The binder covers a largely helical surface of the bacteriocin immunity protein from Ligilactobacillus salivarius. One target helix offers a glutamine and exposed valines, the loop after it presents an aspartate, a tyrosine and open backbone groups, and the next helix adds lysines and an isoleucine. All structures and binding effects described here are computed predictions, with no experimental measurement behind them.

Target sequence: MEKVQELQRLVVELYDSFENDNRKGVEEIRQVLANVNEKYKTSSHPLAWTGRLVLYLQVNAVKKDLYLTSEQKDIIKELARIGKRTNLNYVYLSPVDDAKQFV

Starting minibinder, 71 residues: SIPLSEWLKRNPDVANLWDAANAHRVAGRFDDATRTYQKARRKIVRAIARREADPQLLEQFLTLVDMLLAD

At the start, the binder's Leu4 and Ser5 in helix 1 meet target Val62 and Asp65, while Trp18 in helix 2 rests on target Gln58 and Val59. Binder helix 4 runs from the target's Tyr67 past its Gln58 to its Ile76 and Lys77. Each step mutates the template, meaning the best binder so far.

Step 1. What does D54Y/L64T do, changing a loop and helix 4 of the binder?

Prediction: The variant ranks far worse. In the template, Asp54 hydrogen-bonds to target Tyr67 and Leu64 lies against target Gln58. Tyrosine replaces a small charged group with a ring, and threonine offers less nonpolar surface than leucine. No reliable pose emerges, and either mutation could be responsible.

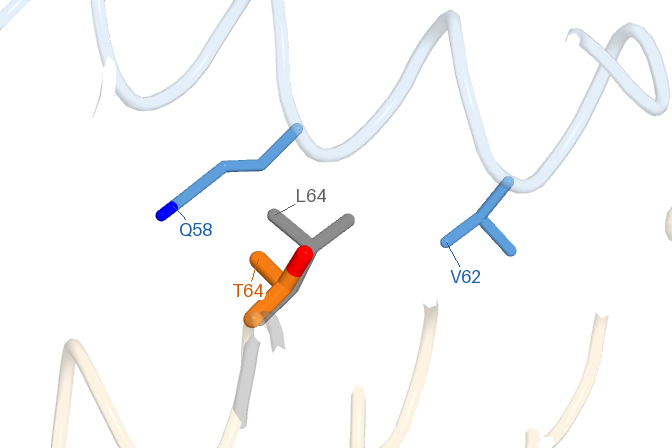
L64T overlaid on the template's pose, with the old side chain in gray, the new one in orange and target Gln58 and Val62 in blue. Dashes in these pictures mark polar contacts in a single prediction; only those that persist from model to model count as bonds in the text.

Step 2. How does Q60I in helix 4 fare?

Prediction: Binding is predicted to be much weaker. Binder Gln60 hydrogen-bonds to the backbone of target Leu66 and Leu68 and touches the target's Tyr67, Leu68 and Lys73. An isoleucine side chain cannot make such bonds, which probably explains why the variant has no dependable placement.

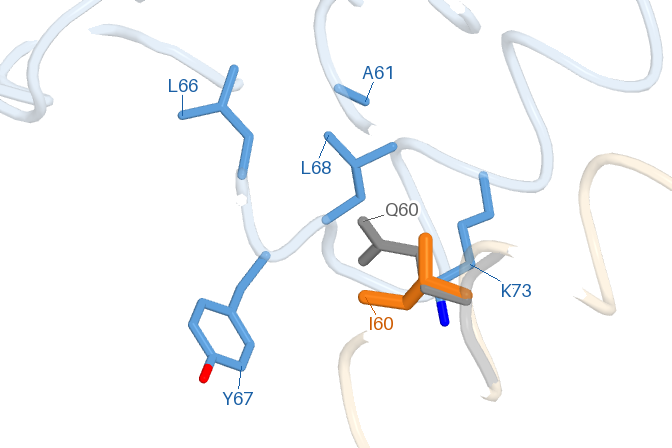
Q60I overlaid on the template's pose beside target Leu66, Tyr67, Leu68 and Lys73.

Step 3. What follows when D54F/M67F puts phenylalanine in both the loop and helix 4?

Prediction: Predicted affinity is far lower. Phenylalanine cannot reproduce the hydrogen bond from binder Asp54 to target Tyr67, and its rigid ring may fit poorly where the flexible Met67 lies among target Gln58, Ile76 and Lys77. The new pose is uncertain, and the two effects cannot be separated.

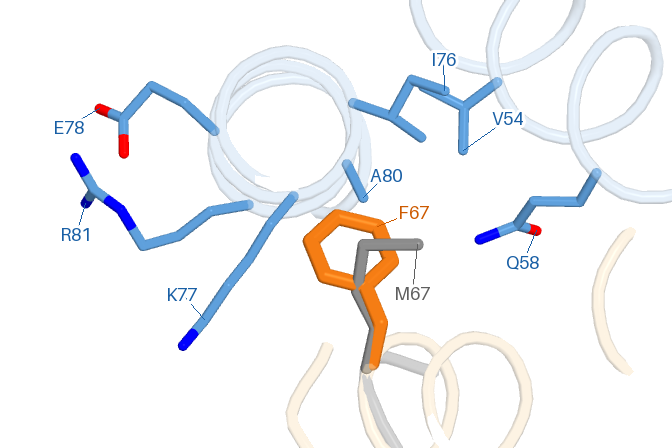
M67F overlaid on the template's pose near target Gln58, Ile76 and Lys77.

Step 4. What is the effect of S5N/W18S, in helices 1 and 2?

Prediction: This pair is predicted to bind much more weakly. Binder Ser5 hydrogen-bonds to target Asp65, and Trp18 covers target Gln58 and Val59. Shrinking tryptophan to serine plausibly removes useful packing, but the asparagine may contribute too, and there is no trustworthy pose to consult.

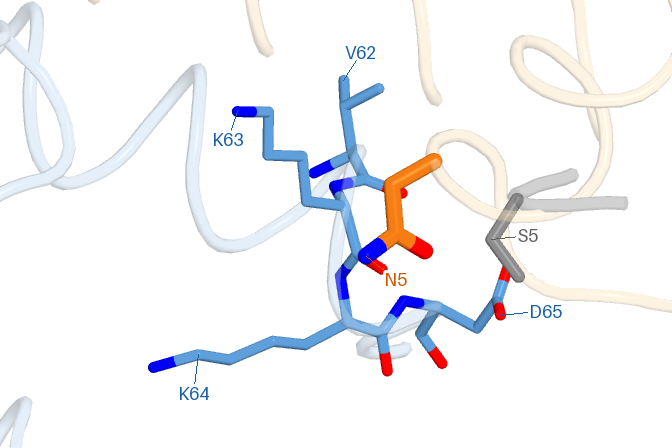
S5N overlaid on the template's pose beside target Val62, Lys63, Lys64 and Asp65.

Step 5. How does L57D in helix 4 compare with the template?

Prediction: It ranks far worse. Binder Leu57 sits against target Asp65 and Tyr67, whereas the variant finds no well-defined position. A likely reason is that aspartate takes nonpolar surface away from the tyrosine and brings a negative charge close to another.

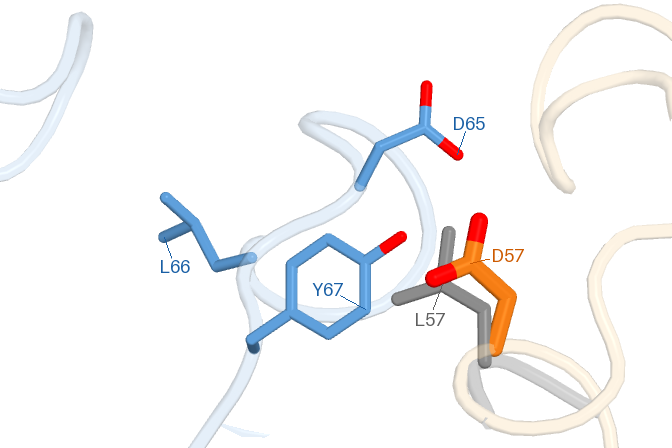
L57D overlaid on the template's pose next to target Asp65, Leu66 and Tyr67.

Step 6. What happens when L4W/L64H replaces leucines in helices 1 and 4?

Prediction: Predicted binding is much weaker. Binder Leu4 touches target Val62 and has a backbone hydrogen bond to target Asp65, while Leu64 rests on target Gln58. Tryptophan may be too bulky or histidine too polar, but the complex is too uncertain to tell.

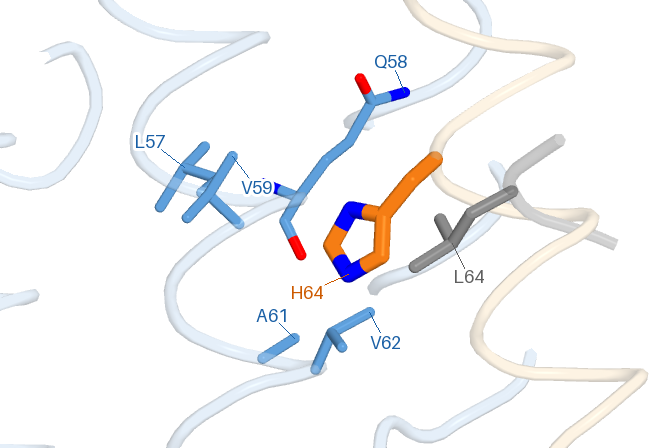
L64H overlaid on the template's pose near target Gln58, Val59 and Val62.

Step 7. What does S5Q in helix 1 do?

Prediction: The variant is predicted to bind much more tightly, and it becomes the template. Binder Ser5 hydrogen-bonds only to target Asp65. Gln5 gives up the side-chain bond but keeps the backbone one, hydrogen-bonds to the backbone of target Val62, and lies against target Lys63 and Asp65. Its longer reach may help, although the pose also shifts, so the gain need not be local.

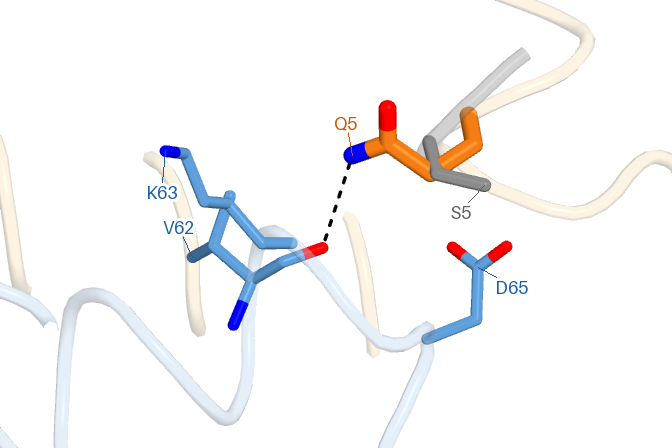
S5Q with target Val62, Lys63 and Asp65.

Step 8. With Gln5 carried forward, how does Q56W in helix 4 fare?

Prediction: Predicted affinity is much lower. Binder Gln56 leans on target Tyr67. Tryptophan could in principle stack on a tyrosine, but no convincing pose results, suggesting that this site does not accommodate so large a ring.

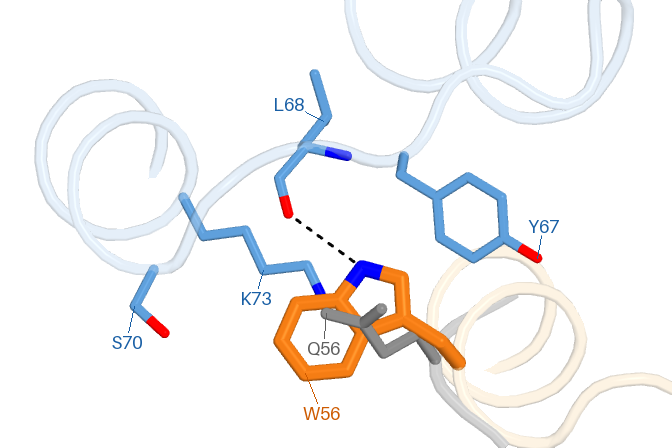
Q56W with target Tyr67, Leu68, Ser70 and Lys73.

Step 9. What comes of N22M in helix 2?

Prediction: It ranks about the same and is not kept. Binder Asn22 has no consistent partner on the target, while Met22 reaches target Val96. An added nonpolar contact, it seems, does not necessarily improve a design.

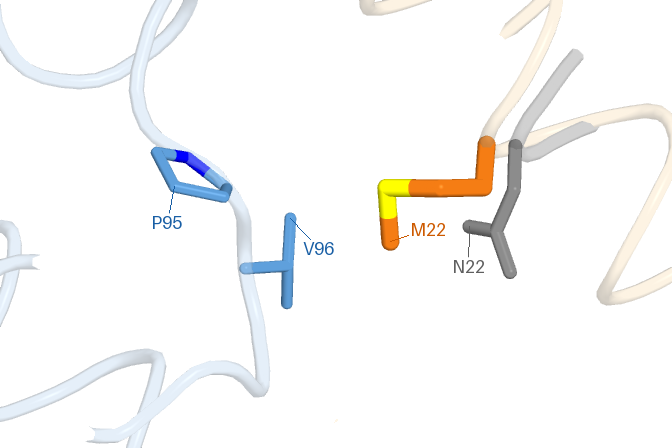
N22M with target Pro95 and Val96.

Step 10. How does D54S/Q56E, around the start of helix 4, affect the design?

Prediction: The pair is predicted to bind far more weakly. Binder Ser54 still hydrogen-bonds to target Tyr67, though without the packing that Asp54 provides in this template. Glu56 touches the same tyrosine, as Gln56 does. Moving a negative charge from position 54 to 56 may matter, since the contacts change too little to explain the drop.

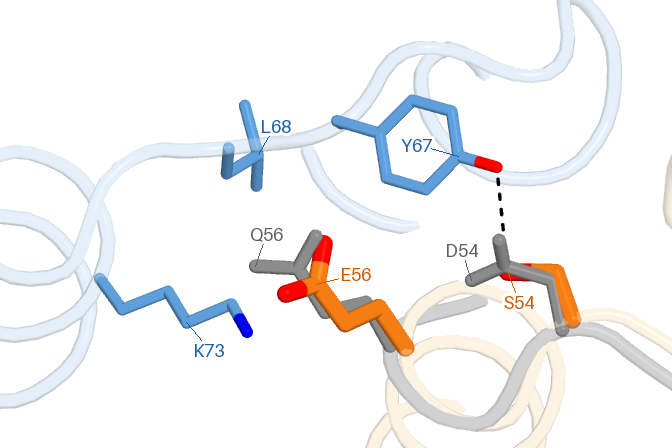
D54S/Q56E with target Tyr67, Leu68 and Lys73.

Step 11. What if D54A/Q60M makes a loop position and a helix 4 position nonpolar?

Prediction: The result ranks far worse. Alanine cannot replace the hydrogen bond from binder Asp54 to target Tyr67. Methionine has roughly the length of Gln60 but lacks the amide that engages the backbone of target Leu66 and Leu68. Either loss could account for the lack of a reliable pose.

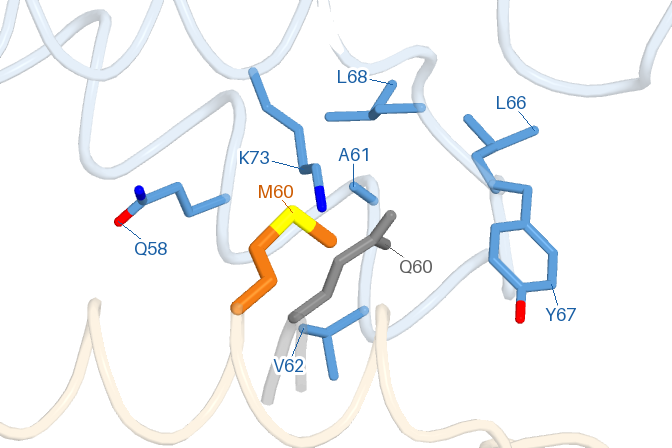
Q60M with target Leu66, Tyr67, Leu68 and Lys73.

Step 12. Where does Q5E/L57F, in helices 1 and 4, leave the design?

Prediction: Its predicted binding is far weaker. Glutamate at binder position 5 cannot donate glutamine's hydrogen bond to the backbone of target Val62, and it may repel target Asp65. Phenylalanine may crowd the spot where Leu57 meets target Asp65 and Tyr67. The pose is unresolved, and neither mutation is tested alone.

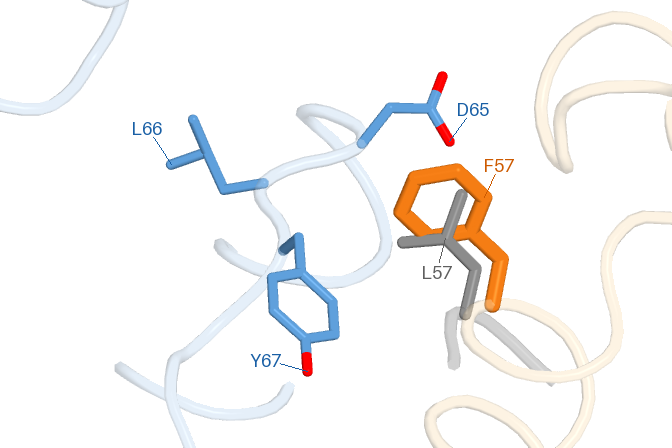
L57F with target Asp65, Leu66 and Tyr67.

Step 13. What about P3N/Q60Y, near the binder's N-terminus and in helix 4?

Prediction: Affinity is predicted to be much lower. Binder Pro3 only grazes target Asp65, whereas Gln60 bonds to the target loop's backbone. The variant cannot be placed with confidence. Losing the glutamine amide is a plausible cause, in line with Q60I, though removing proline's rigidity could also count.

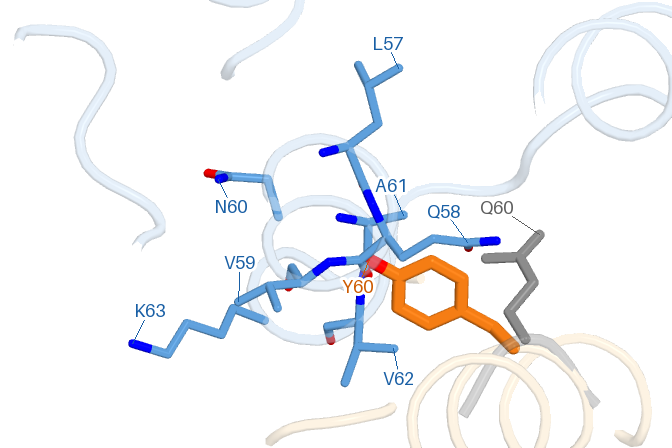
Q60Y overlaid on the template's pose near target Gln58, Ala61 and Val62.

Step 14. How does L4H/D54G, in helix 1 and the loop before helix 4, turn out?

Prediction: It ranks far worse. Histidine puts a polar ring where binder Leu4 meets the nonpolar target Val62. Glycine removes the Asp54 side chain from target Tyr67 and may loosen the binder's loop. No clear pose remains, and both mutations are possible causes.

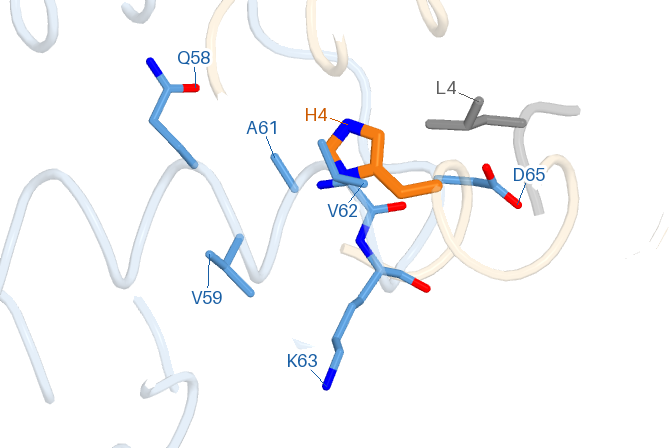
L4H overlaid on the template's pose near target Val62, Lys63 and Asp65.

Step 15. What does the loop mutation D54S do on its own?

Prediction: The variant is predicted to bind much more weakly. Like Asp54, binder Ser54 both hydrogen-bonds to target Tyr67 and rests against it, so the contacts do not explain the result. Aspartate's charge, or its ability to stabilize the start of a helix, may be what matters. D54S would be enough to account for step 10, leaving the effect of Q56E unknown.

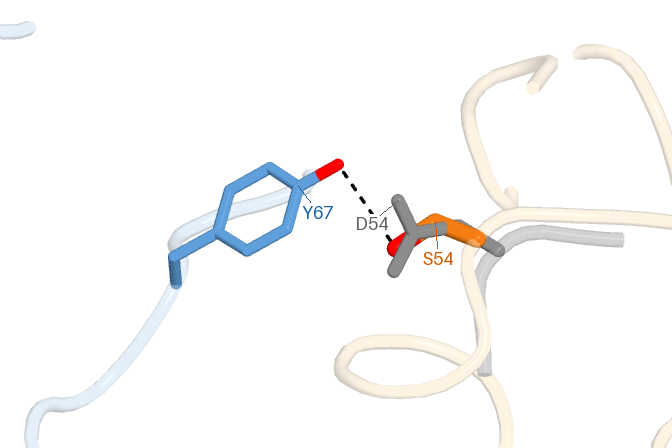
D54S with target Tyr67.

Step 16. What is the effect of L4F/F61Y, in helices 1 and 4?

Prediction: Predicted affinity is far lower. Binder Leu4 and Phe61 both press on target Val62. One mutation adds bulk and the other a hydroxyl, and either might disturb this nonpolar cluster. The variant gives no credible pose to distinguish them.

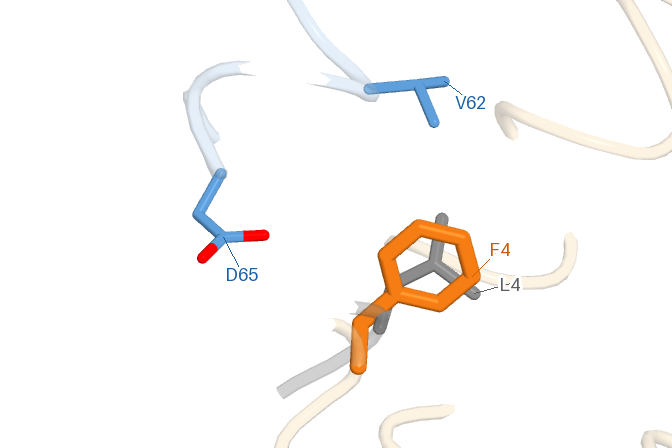
L4F with target Val62 and Asp65.

Step 17. How does Q5S/E52D fare, restoring serine in helix 1 and shortening an acidic loop residue?

Prediction: Predicted binding is stronger, and this variant becomes the template. Binder Ser5 regains its side-chain hydrogen bond to target Asp65 in place of glutamine's contacts with target Val62 and Lys63. Neither Glu52 nor Asp52 of the binder keeps in contact with the target.

The pose shifts, bringing binder Trp18 onto target Gln58 and Val59, and binder Arg25 onto target Leu55. Meanwhile binder Gln60 leaves target Lys73, and binder Leu64 leaves target Val59 and Val62. Because position 5 is back to its original residue, comparison with the starting design isolates E52D as beneficial. It presumably acts indirectly, perhaps through the shape of the loop.

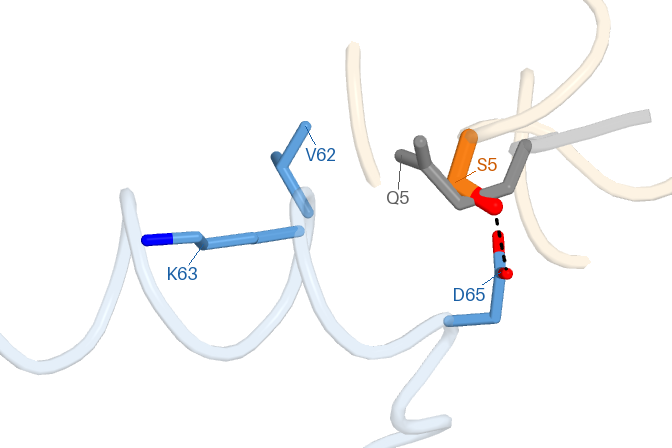
Q5S with target Val62, Lys63 and Asp65.

Step 18. With Ser5 and Asp52 in the template, what does Q60K in helix 4 do?

Prediction: It ranks far worse. Binder Gln60 still hydrogen-bonds to the backbone of target Leu66 and Leu68, while the lysine variant has no settled pose. Lysine can donate hydrogen bonds but cannot accept them, and it adds a charge. Together with the other replacements here, this suggests a need for a neutral amide.

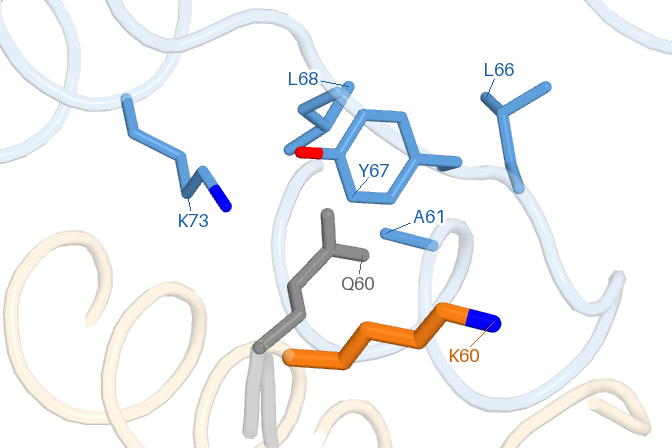
Q60K overlaid on the template's pose beside target Leu66, Tyr67, Leu68 and Lys73.

Step 19. How does L64H in helix 4 fare by itself?

Prediction: Binding is predicted to be much weaker. Binder Leu64 lies against target Gln58 and has a backbone hydrogen bond to it. With histidine, the placement becomes unreliable, perhaps because a flat polar ring cannot reproduce leucine's packing. The same mutation may have sufficed in step 6, although that does not show L4W to be harmless.

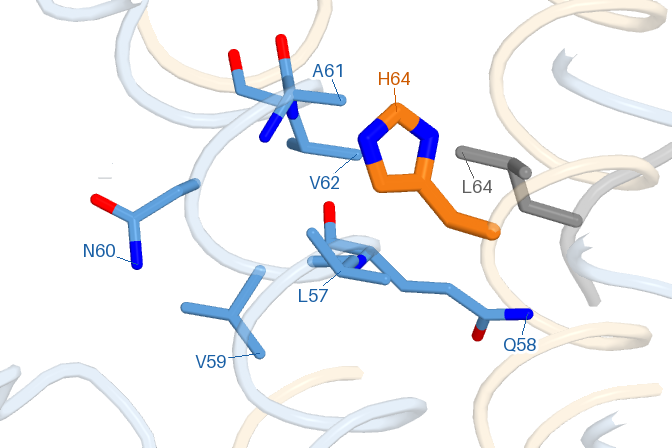
L64H overlaid on the template's pose near target Gln58, Val59, Ala61 and Val62.

The best design overall comes from step 17. It differs from the start only by E52D, yet ranks far better, and its interface is predicted with confidence.

Final sequence: SIPLSEWLKRNPDVANLWDAANAHRVAGRFDDATRTYQKARRKIVRAIARRDADPQLLEQFLTLVDMLLAD

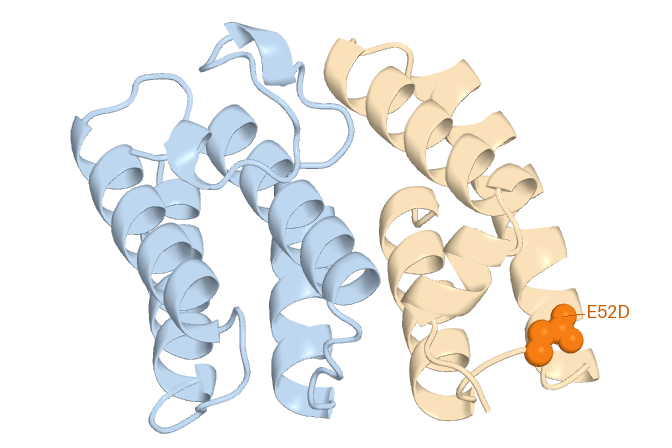
The whole final complex, with the target in pale blue, the binder in pale orange and the side chain changed by E52D as orange spheres.

The predictions favor a binder that meets the target's Asp65 to Leu68 loop with well-placed polar groups and modest nonpolar ones. The clearest preferences are glutamine at binder position 60, to bond with the loop's backbone, and leucine at 57, against target Asp65 and Tyr67. Position 56 does better with glutamine than tryptophan, and position 5 can use serine or glutamine. Aspartate is favored at both 52 and 54, although neither is a steady contact in the final complex.

On the neighboring target helix, the favored design holds Leu64 against target Gln58. It also keeps Leu4 and Phe61 on target Val62, Trp18 on target Gln58 and Val59, and Met67 farther along by target Ile76, though these binder residues are only ever mutated in pairs. Elsewhere, binder Arg25 touches target Leu55 and Leu88, and binder Asp31 and Asp71 form salt bridges with target Arg85 and Lys84 respectively, all untested by mutation. The predictions argue against replacing the binder's Gln60 or Asp54, and against an acid at 57, a bulky ring at 56 or a polar side chain at 64.